Shaping a nanobody against a Mesorhizobium Rap1a domain protein

The target is a Rap1a immunity protein domain-containing protein from Mesorhizobium.

Target sequence: MKSFLISLLISTSFATGVHADTDMGRIKFTVAMLADVPILGDTCSVPAEKKAAASAMLYGIIEVHPDFAYIIDEVQAERLARPLTQKQETTYCPVLIRFLDSVLH

The binder is a 119-residue nanobody with this starting sequence: QVQLQESGGGLVQAGGSLRLSCAASGSNVRLNVMGWYRQAPGKLRELVAAITRSGRTYYADSVKGRFTISRDNAKNTVYLQMNSLKAEDTAVYYCNALSISETAMPFYWGQGTQVTVSS

Here is the predicted structure of the unmutated complex.
Amino acid sequence: MKSFLISLLISTSFATGVHADTDMGRIKFTVAMLADVPILGDTCSVPAEKKAAASAMLYGIIEVHPDFAYIIDEVQAERLARPLTQKQETTYCPVLIRFLDSVLH
Amino acid sequence: QVQLQESGGGLVQAGGSLRLSCAASGSNVRLNVMGWYRQAPGKLRELVAAITRSGRTYYADSVKGRFTISRDNAKNTVYLQMNSLKAEDTAVYYCNALSISETAMPFYWGQGTQVTVSS
Repeated sequence: MKSFLISLLISTSFATGVHADTDMGRIKFTVAMLADVPILGDTCSVPAEKKAAASAMLYGIIEVHPDFAYIIDEVQAERLARPLTQKQETTYCPVLIRFLDSVLH
Repeated sequence: QVQLQESGGGLVQAGGSLRLSCAASGSNVRLNVMGWYRQAPGKLRELVAAITRSGRTYYADSVKGRFTISRDNAKNTVYLQMNSLKAEDTAVYYCNALSISETAMPFYWGQGTQVTVSS
């Protein structure tokens, strides 16, 4: 089984040979990844100042695009319903950290 | 094109205070998140504080209770009030802004202002 919604969101933003037809898809993907930070930031050893920067960006986006708030709810509900195993964290945490490094610059 | 200009840096004794200002000029863009980063010698650049247009604030743990960020949206200016300064606050402080539109999220950076806290 797979988390299709989360996999789809991640794949759409990182597809190197396929650009999203709208930049809106990239902003929605950014919201989805930033929504993981309150849940997995400590688990992934994200520095506190990067967690603060991620929160500032996330809620800066939601002030402009309040109809994207559902993405936060969906991501966090999925993590609550299906917490990552320790092995899955080992795979995912480098992805989250690399994403944060790319967008918080 | 947005230009950010910091001011208010300088030399201060430990326990003292400074107030940094950063004014944005240039294109008529909305600066949705403004903030301050700092880089000390031998360290990576790190967030100090950020503020959204609606006034939500975010702080690094190391400065909570001592620093206060604020902004004046009419002047496109962000301020950092730094109280109870410590030697470890010595760094170059950079103003930062994030503009968010339907299609893009560009960052803008200032050139930096030096803050030096002597013992």

The site is mostly helical. It centers on the target's stretch from A48 to V64 and the loop residue H65, with further surface from D23 to T30 and V103 to H105. Numbering is sequential along each chain, without an antibody scheme. All structures and binding effects here come from computer prediction, not laboratory measurement.

The nanobody reaches the site with its three binding loops, CDR1, CDR2 and CDR3, and some framework residues. Each mutant is built on and compared with the parent, meaning the best design so far.

A note on R56K, in CDR2: predicted binding stays about the same. The arginine rests against the target's Y59, which the lysine only grazes, while the binder's N32 settles against target V64. Both side chains are positively charged, which may matter more here than the packing. The parent keeps its arginine.

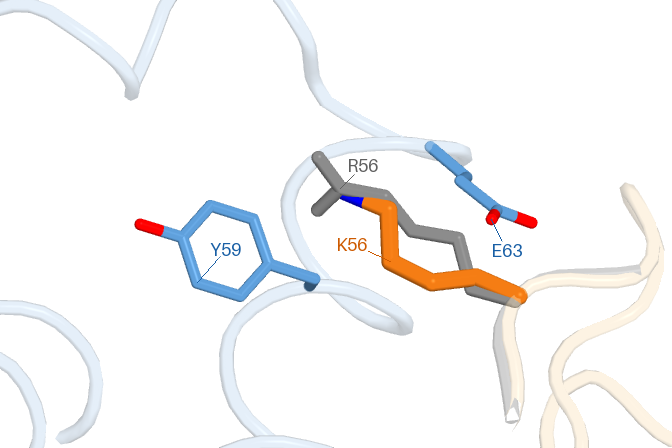
R56K beside target Y59 and E63, with the old side chain gray, the new one orange and target residues blue. These views use one predicted model apiece and draw its polar contacts as dashes; some don't hold up in repeat predictions, and the text doesn't count them.

Assuming the binder acquires S54D, also in CDR2, the complex is expected to be about as stable as before. Serine hydrogen-bonds to target E63 through both backbone and side chain. Aspartate keeps only the backbone bond and puts like charges close together. New contacts, from the binder's R53 backbone to target E63 and from its N32 to target V64, may compensate, although binder W109 leaves target H105. S54 stays.

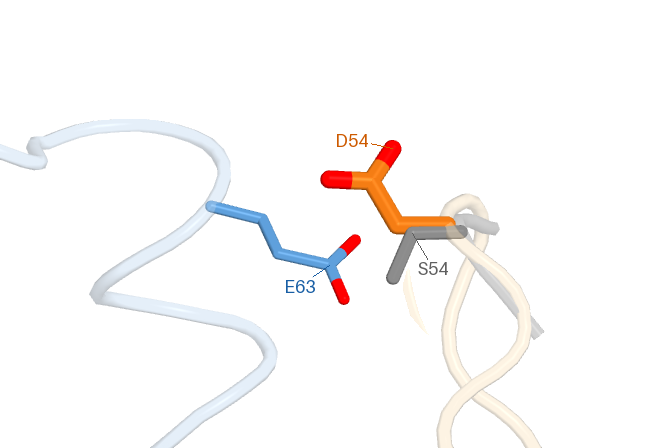
S54D beside target E63.

Relative to the parent, N32D in CDR1 strengthens the predicted association. The asparagine hardly reaches target V64, whereas the aspartate packs against it, and binder W109 loses contact with target H105. The contacts do not really explain the gain, since N32 reached V64 in both earlier mutants without benefit. N32D is carried forward.

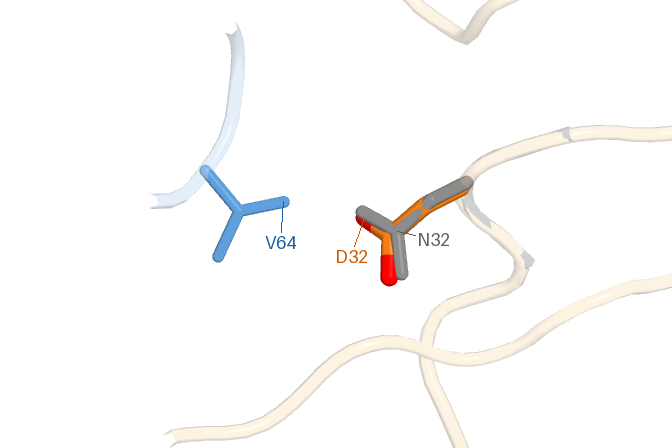
N32D beside target V64.

What A50V does, basically, is reduce predicted binding sharply. This CDR2 alanine lies at the very edge of contact with target A56, and with valine the model finds no reliable placement for the nanobody. A branched side chain probably needs more room than the helix leaves, so the alanine stays.

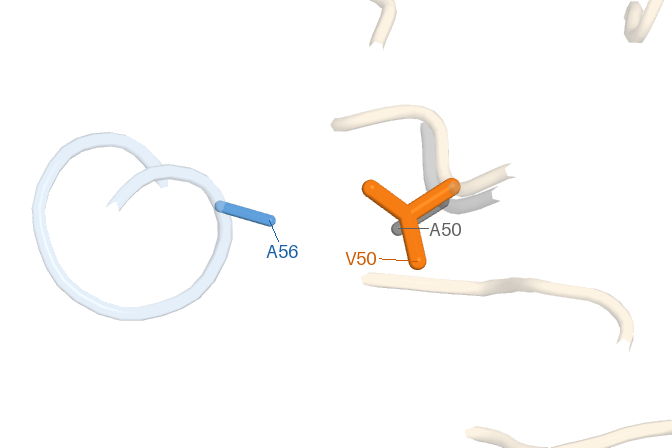
A50V beside target A56.

Put simply, Y59M in CDR2 is predicted to make the binder stick less tightly. The binder's tyrosine only brushes target A52, and methionine makes no lasting contact, although binder W109 regains target H105. So small a change in contacts explains little, and the ring may instead support the nanobody's own structure. The tyrosine is retained.

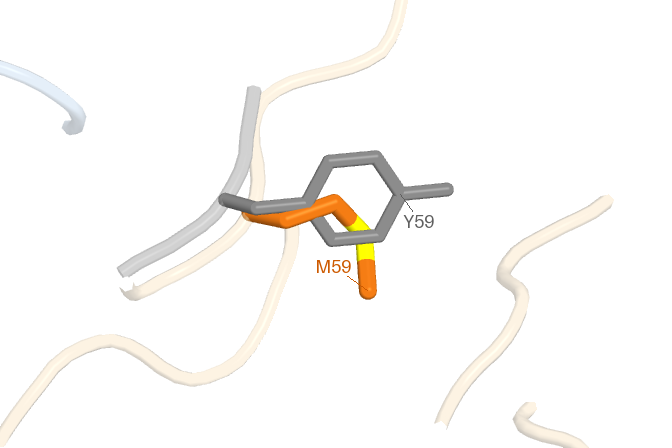
Y59M, with no target residue near enough to draw.

When D32K, I100S and M105L enter the parent together, predicted binding is greatly weakened. In the parent, D32 meets target V64, while in CDR3, I100 covers target G60, I61 and V64 and M105 lies on target T30 and I61. The mutant has no dependable pose and is dropped. A small polar serine seems poorly suited to that nonpolar patch, but the charge reversal or the branched leucine could also be responsible.

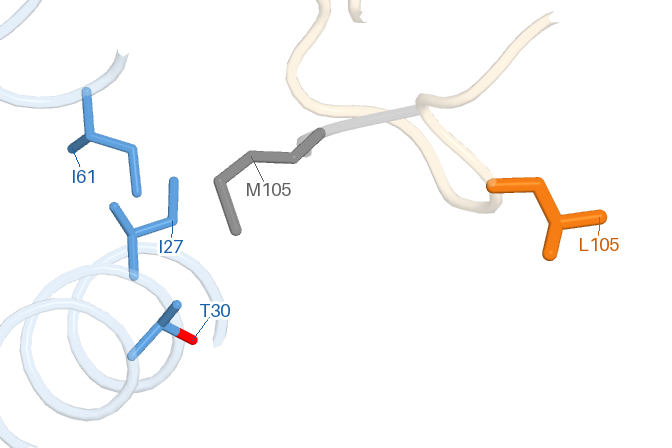
M105L overlaid on the parent's pose, with target I27, T30 and I61.

A note on Y58F, in CDR2: predicted binding goes up. Tyrosine packs against target S55 and A56, and phenylalanine keeps both while adding target Y59. The rings differ only by a hydroxyl, whose removal plausibly lets this one settle against the helix without burying a polar group. Y58F joins N32D in the parent.

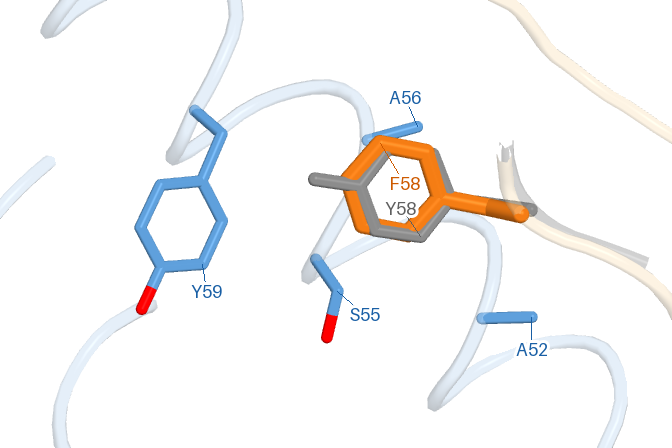
Y58F among target A52, S55, A56 and Y59.

Assuming the binder takes on S101T in CDR3, the modelled complex remains about as stable. The serine's backbone hydrogen-bonds to target H65, while threonine only skims target I27 and H65. Losing the bond costs little, which suggests that it is no anchor. The parent is unchanged.

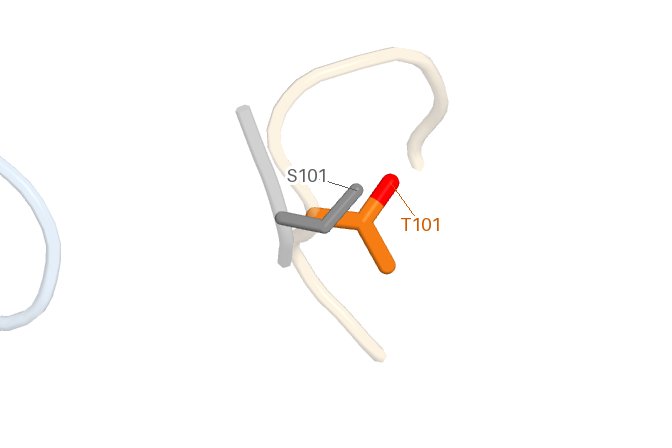
S101T, with no target residue within drawing range.

Relative to the parent, the combination D32E, I100Y and F107V greatly weakens the predicted association. It lengthens the acid beside target V64, puts a bulky ring on the target's G60, I61 and V64 patch, and shrinks the CDR3 residue lying on target M57, L104 and H105. No trustworthy pose emerges. Crowding in one place and a gap in another are both plausible, but cannot be separated, and none of these is kept.

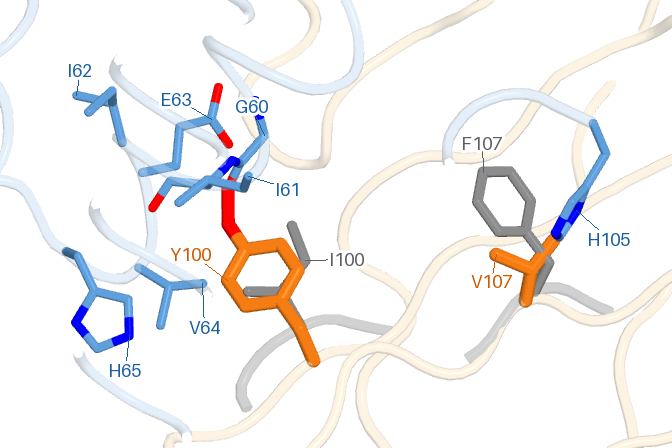
I100Y and F107V with target G60 through H65, and H105.

What L98V does in CDR3 is leave predicted binding much as it was. Both side chains pack on target M57, and in the mutant the binder's E102 also meets target H65 and its M105 meets target I27. A shorter hydrophobic side chain apparently suffices here, but offers no clear advantage, so leucine stays.

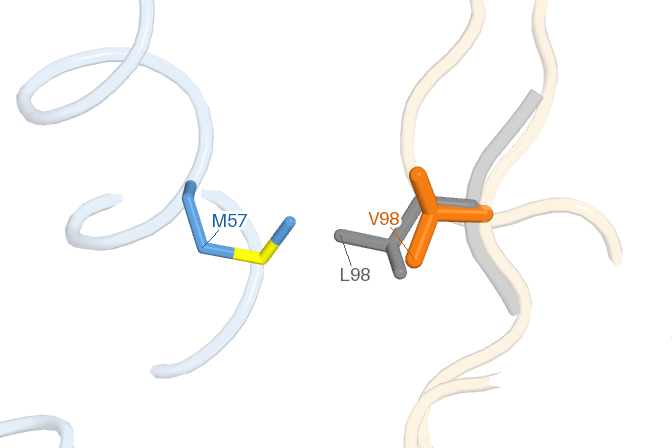
L98V beside target M57.

Put simply, R56Y, F58K and Y59L together are expected to loosen the binder's hold. The nanobody adopts a different pose: its residue 56 moves from target Y59 to V64 and P66, its residue 58 leaves target S55, A56 and Y59 for P66 and D67, and its L59 has no consistent partner. Lysine is an unlikely stand-in for a ring on an uncharged surface, though all three changes may contribute. The mutant is set aside.

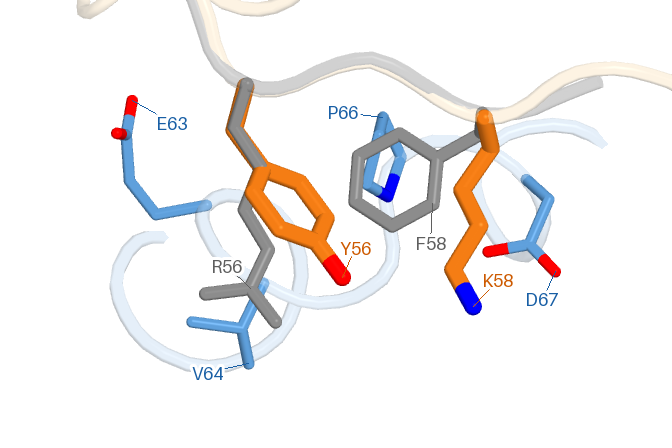
F58K and R56Y with target E63, V64, P66 and D67, the parent overlaid on the mutant's pose.

When R56E is introduced into the parent, predicted binding is weakened. The packing against target Y59 disappears and the glutamate sits near target E63, while binder E102 picks up target H65. Lysine also gave up most of that packing, at no evident cost, so repulsion between the acids is the likelier cause. R56 remains.

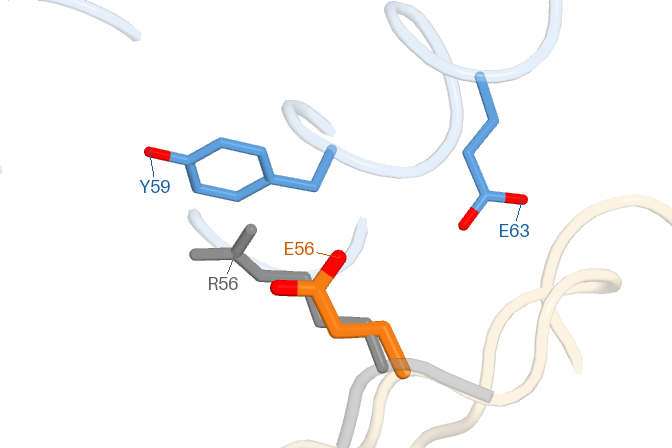
R56E beside target Y59 and E63.

A note on T52L, in CDR2: predicted binding holds roughly steady. Threonine both hydrogen-bonds to target E63 and packs against it. Leucine cannot make that bond but spreads across target Y59, G60 and E63, so broader packing seems to repay the lost polar contact. The parent keeps threonine.

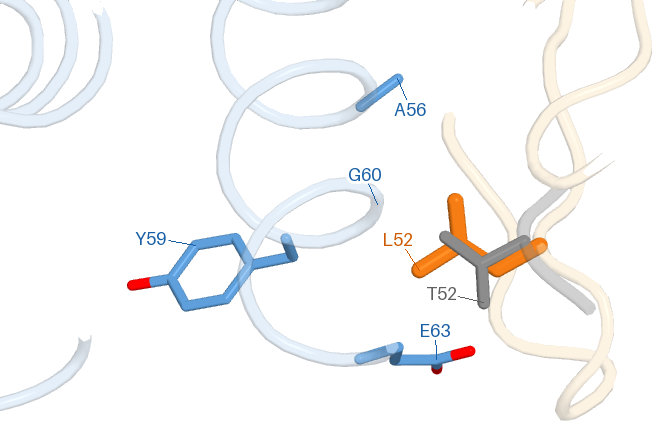
T52L among target A56, Y59, G60 and E63.

Assuming the binder acquires T52M, R53K and F58W, the complex is predicted to be far less stable. In the parent, T52 bonds to target E63, R53 barely reaches it, and F58 lies along target S55, A56 and Y59. The mutant cannot be placed with confidence and is discarded. Enlarging two side chains that face the same helix may overfill the space, though neither is tested alone here.

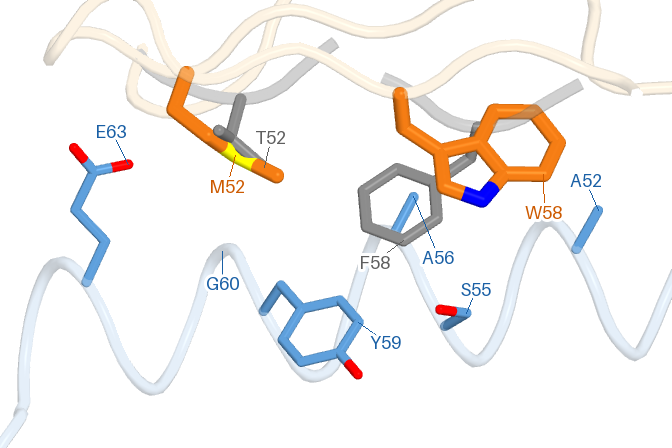
T52M and F58W facing target A52, S55, A56, Y59, G60 and E63.

Relative to the parent, R30L, F58L and L98G together weaken the computed association severely. R30, in CDR1, only grazes target V64, but the other substitutions remove the ring on target S55, A56 and Y59 and the whole side chain on target M57. No convincing pose remains. Lost hydrophobic packing is a reasonable guess, without singling out one substitution, and the parent stands.

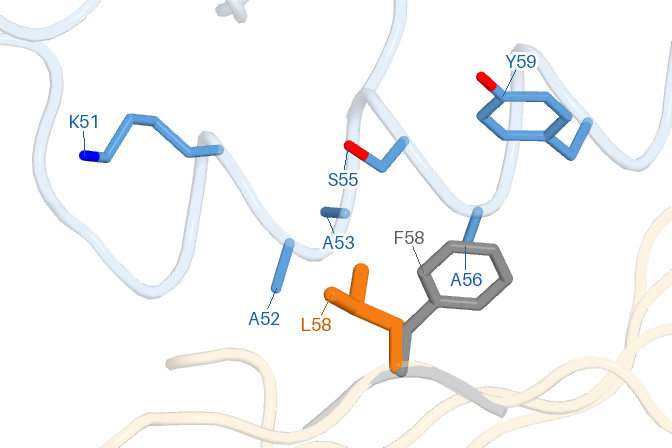
F58L overlaid on the parent's pose, near target A52, S55, A56 and Y59.

What S101T, A104G and F107H do together in CDR3 is boost predicted binding. F107 packs on target M57, L104 and H105, whereas histidine keeps H105 and hydrogen-bonds to the backbone of target V103. Its ring can both pack and donate a hydrogen bond, which suits the end of a helix, where backbone carbonyls often lack partners.

Meanwhile, binder residue 101 gives up its bond to target H65, residue 104 loses a faint touch on target I27, and T103 leaves target D23. S101T alone changed little, so the gain may come from the histidine, from glycine's flexibility or from the combination. All three are carried forward.

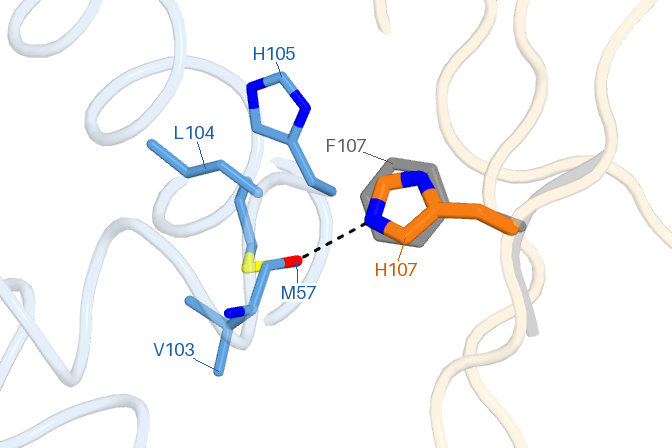
F107H among target M57, V103, L104 and H105.

Put simply, R53F, S54F and R56S in CDR2 are predicted to make the binder stick much less tightly. The pose shifts. Binder F53 has no stable contact, F54 packs on target Y59 and E63 in place of serine's hydrogen bonding, and S56 leaves target Y59 to bond with E63's side chain and backbone. These new contacts apparently cannot replace the original arrangement, which is retained.

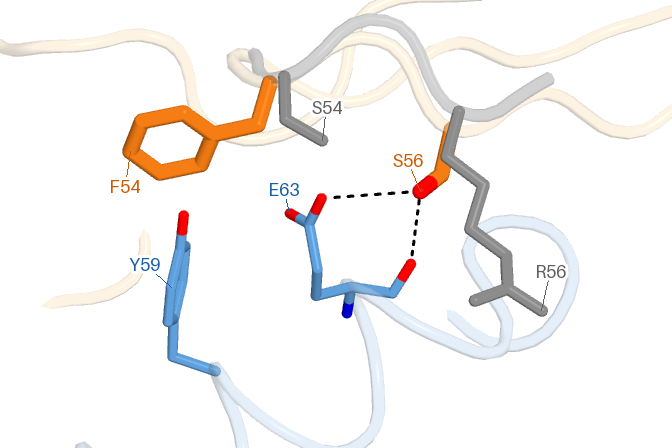
S54F and R56S with target Y59 and E63, the parent overlaid on the mutant's pose.

When A50I is introduced into the parent, modelled binding is greatly weakened. The alanine's light touch on target A56 gives way to no credible pose, just as with valine. Both results suggest a tight space that a larger, branched side chain disrupts. A50 stays.

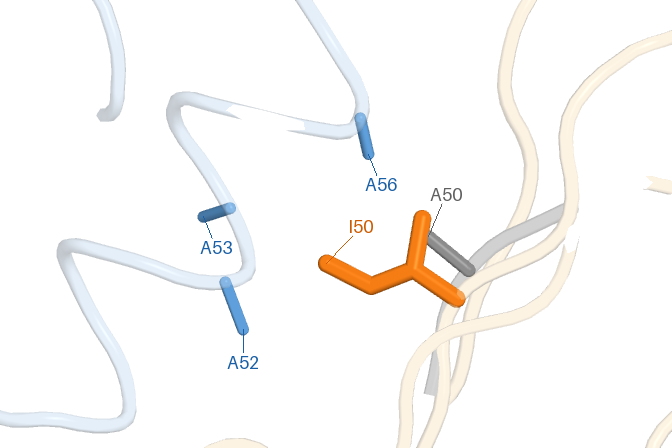
A50I facing target A52, A53 and A56.

A note on T52W: predicted binding falls steeply. Tryptophan replaces the threonine that bonds to target E63, and no reliable pose is found. Leucine lost the same bond harmlessly, so the bulk of the rigid double ring is the more probable problem. The substitution is not kept.

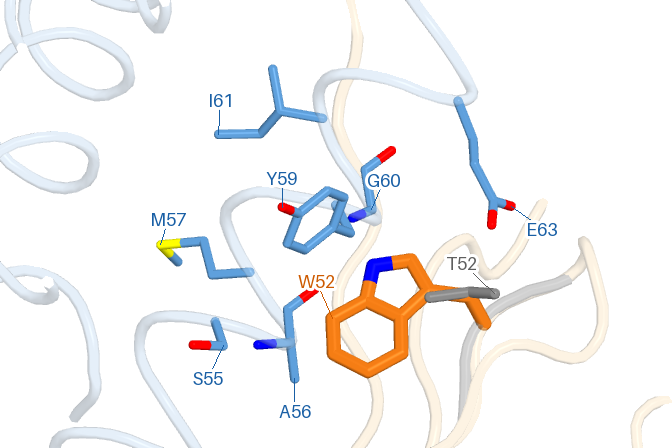
T52W overlaid on the parent's pose, near target A56, Y59, G60 and E63.

The best design overall carries N32D, Y58F, S101T, A104G and F107H. It is predicted to bind far better than the starting nanobody, with a confidently modelled interface.

Final sequence: QVQLQESGGGLVQAGGSLRLSCAASGSNVRLDVMGWYRQAPGKLRELVAAITRSGRTFYADSVKGRFTISRDNAKNTVYLQMNSLKAEDTAVYYCNALSITETGMPHYWGQGTQVTVSS

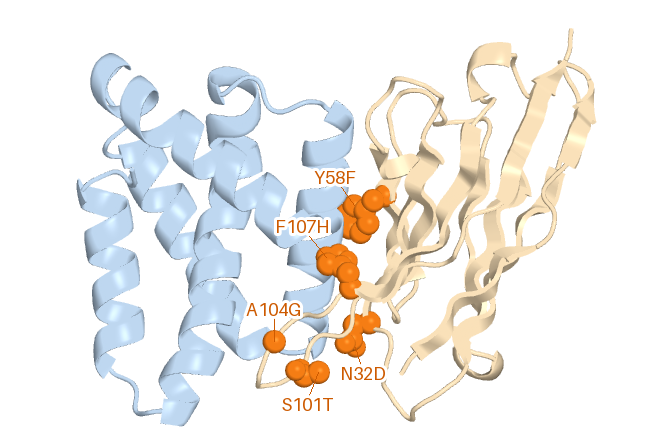
The final complex, with the target pale blue, the binder pale orange and the side chains that differ from the start as orange spheres.

Against this target, the predictions favor closely fitted, mostly nonpolar side chains along the central helix. Binder position 58 prefers phenylalanine to tyrosine against target S55, A56 and Y59, and position 98 accepts leucine or valine on target M57. Binder I100 covers target G60, I61 and V64, and M105 covers target T30 and I61, though these two were changed only in combinations. Framework E46 and L47, never varied, rest on the helix around target E49.

Polar groups complete the fit. The predictions favor aspartate at binder position 32, beside target V64, and histidine at 107, reaching the target's V103 backbone, when accompanied by T101 and G104. Around target E63, binder T52 and S54 supply hydrogen bonds, although leucine and aspartate respectively are tolerated, and position 56 suits arginine or lysine. The changes to avoid are branched replacements for the binder's A50, tryptophan at 52, glutamate at 56 and methionine in place of the binder's Y59.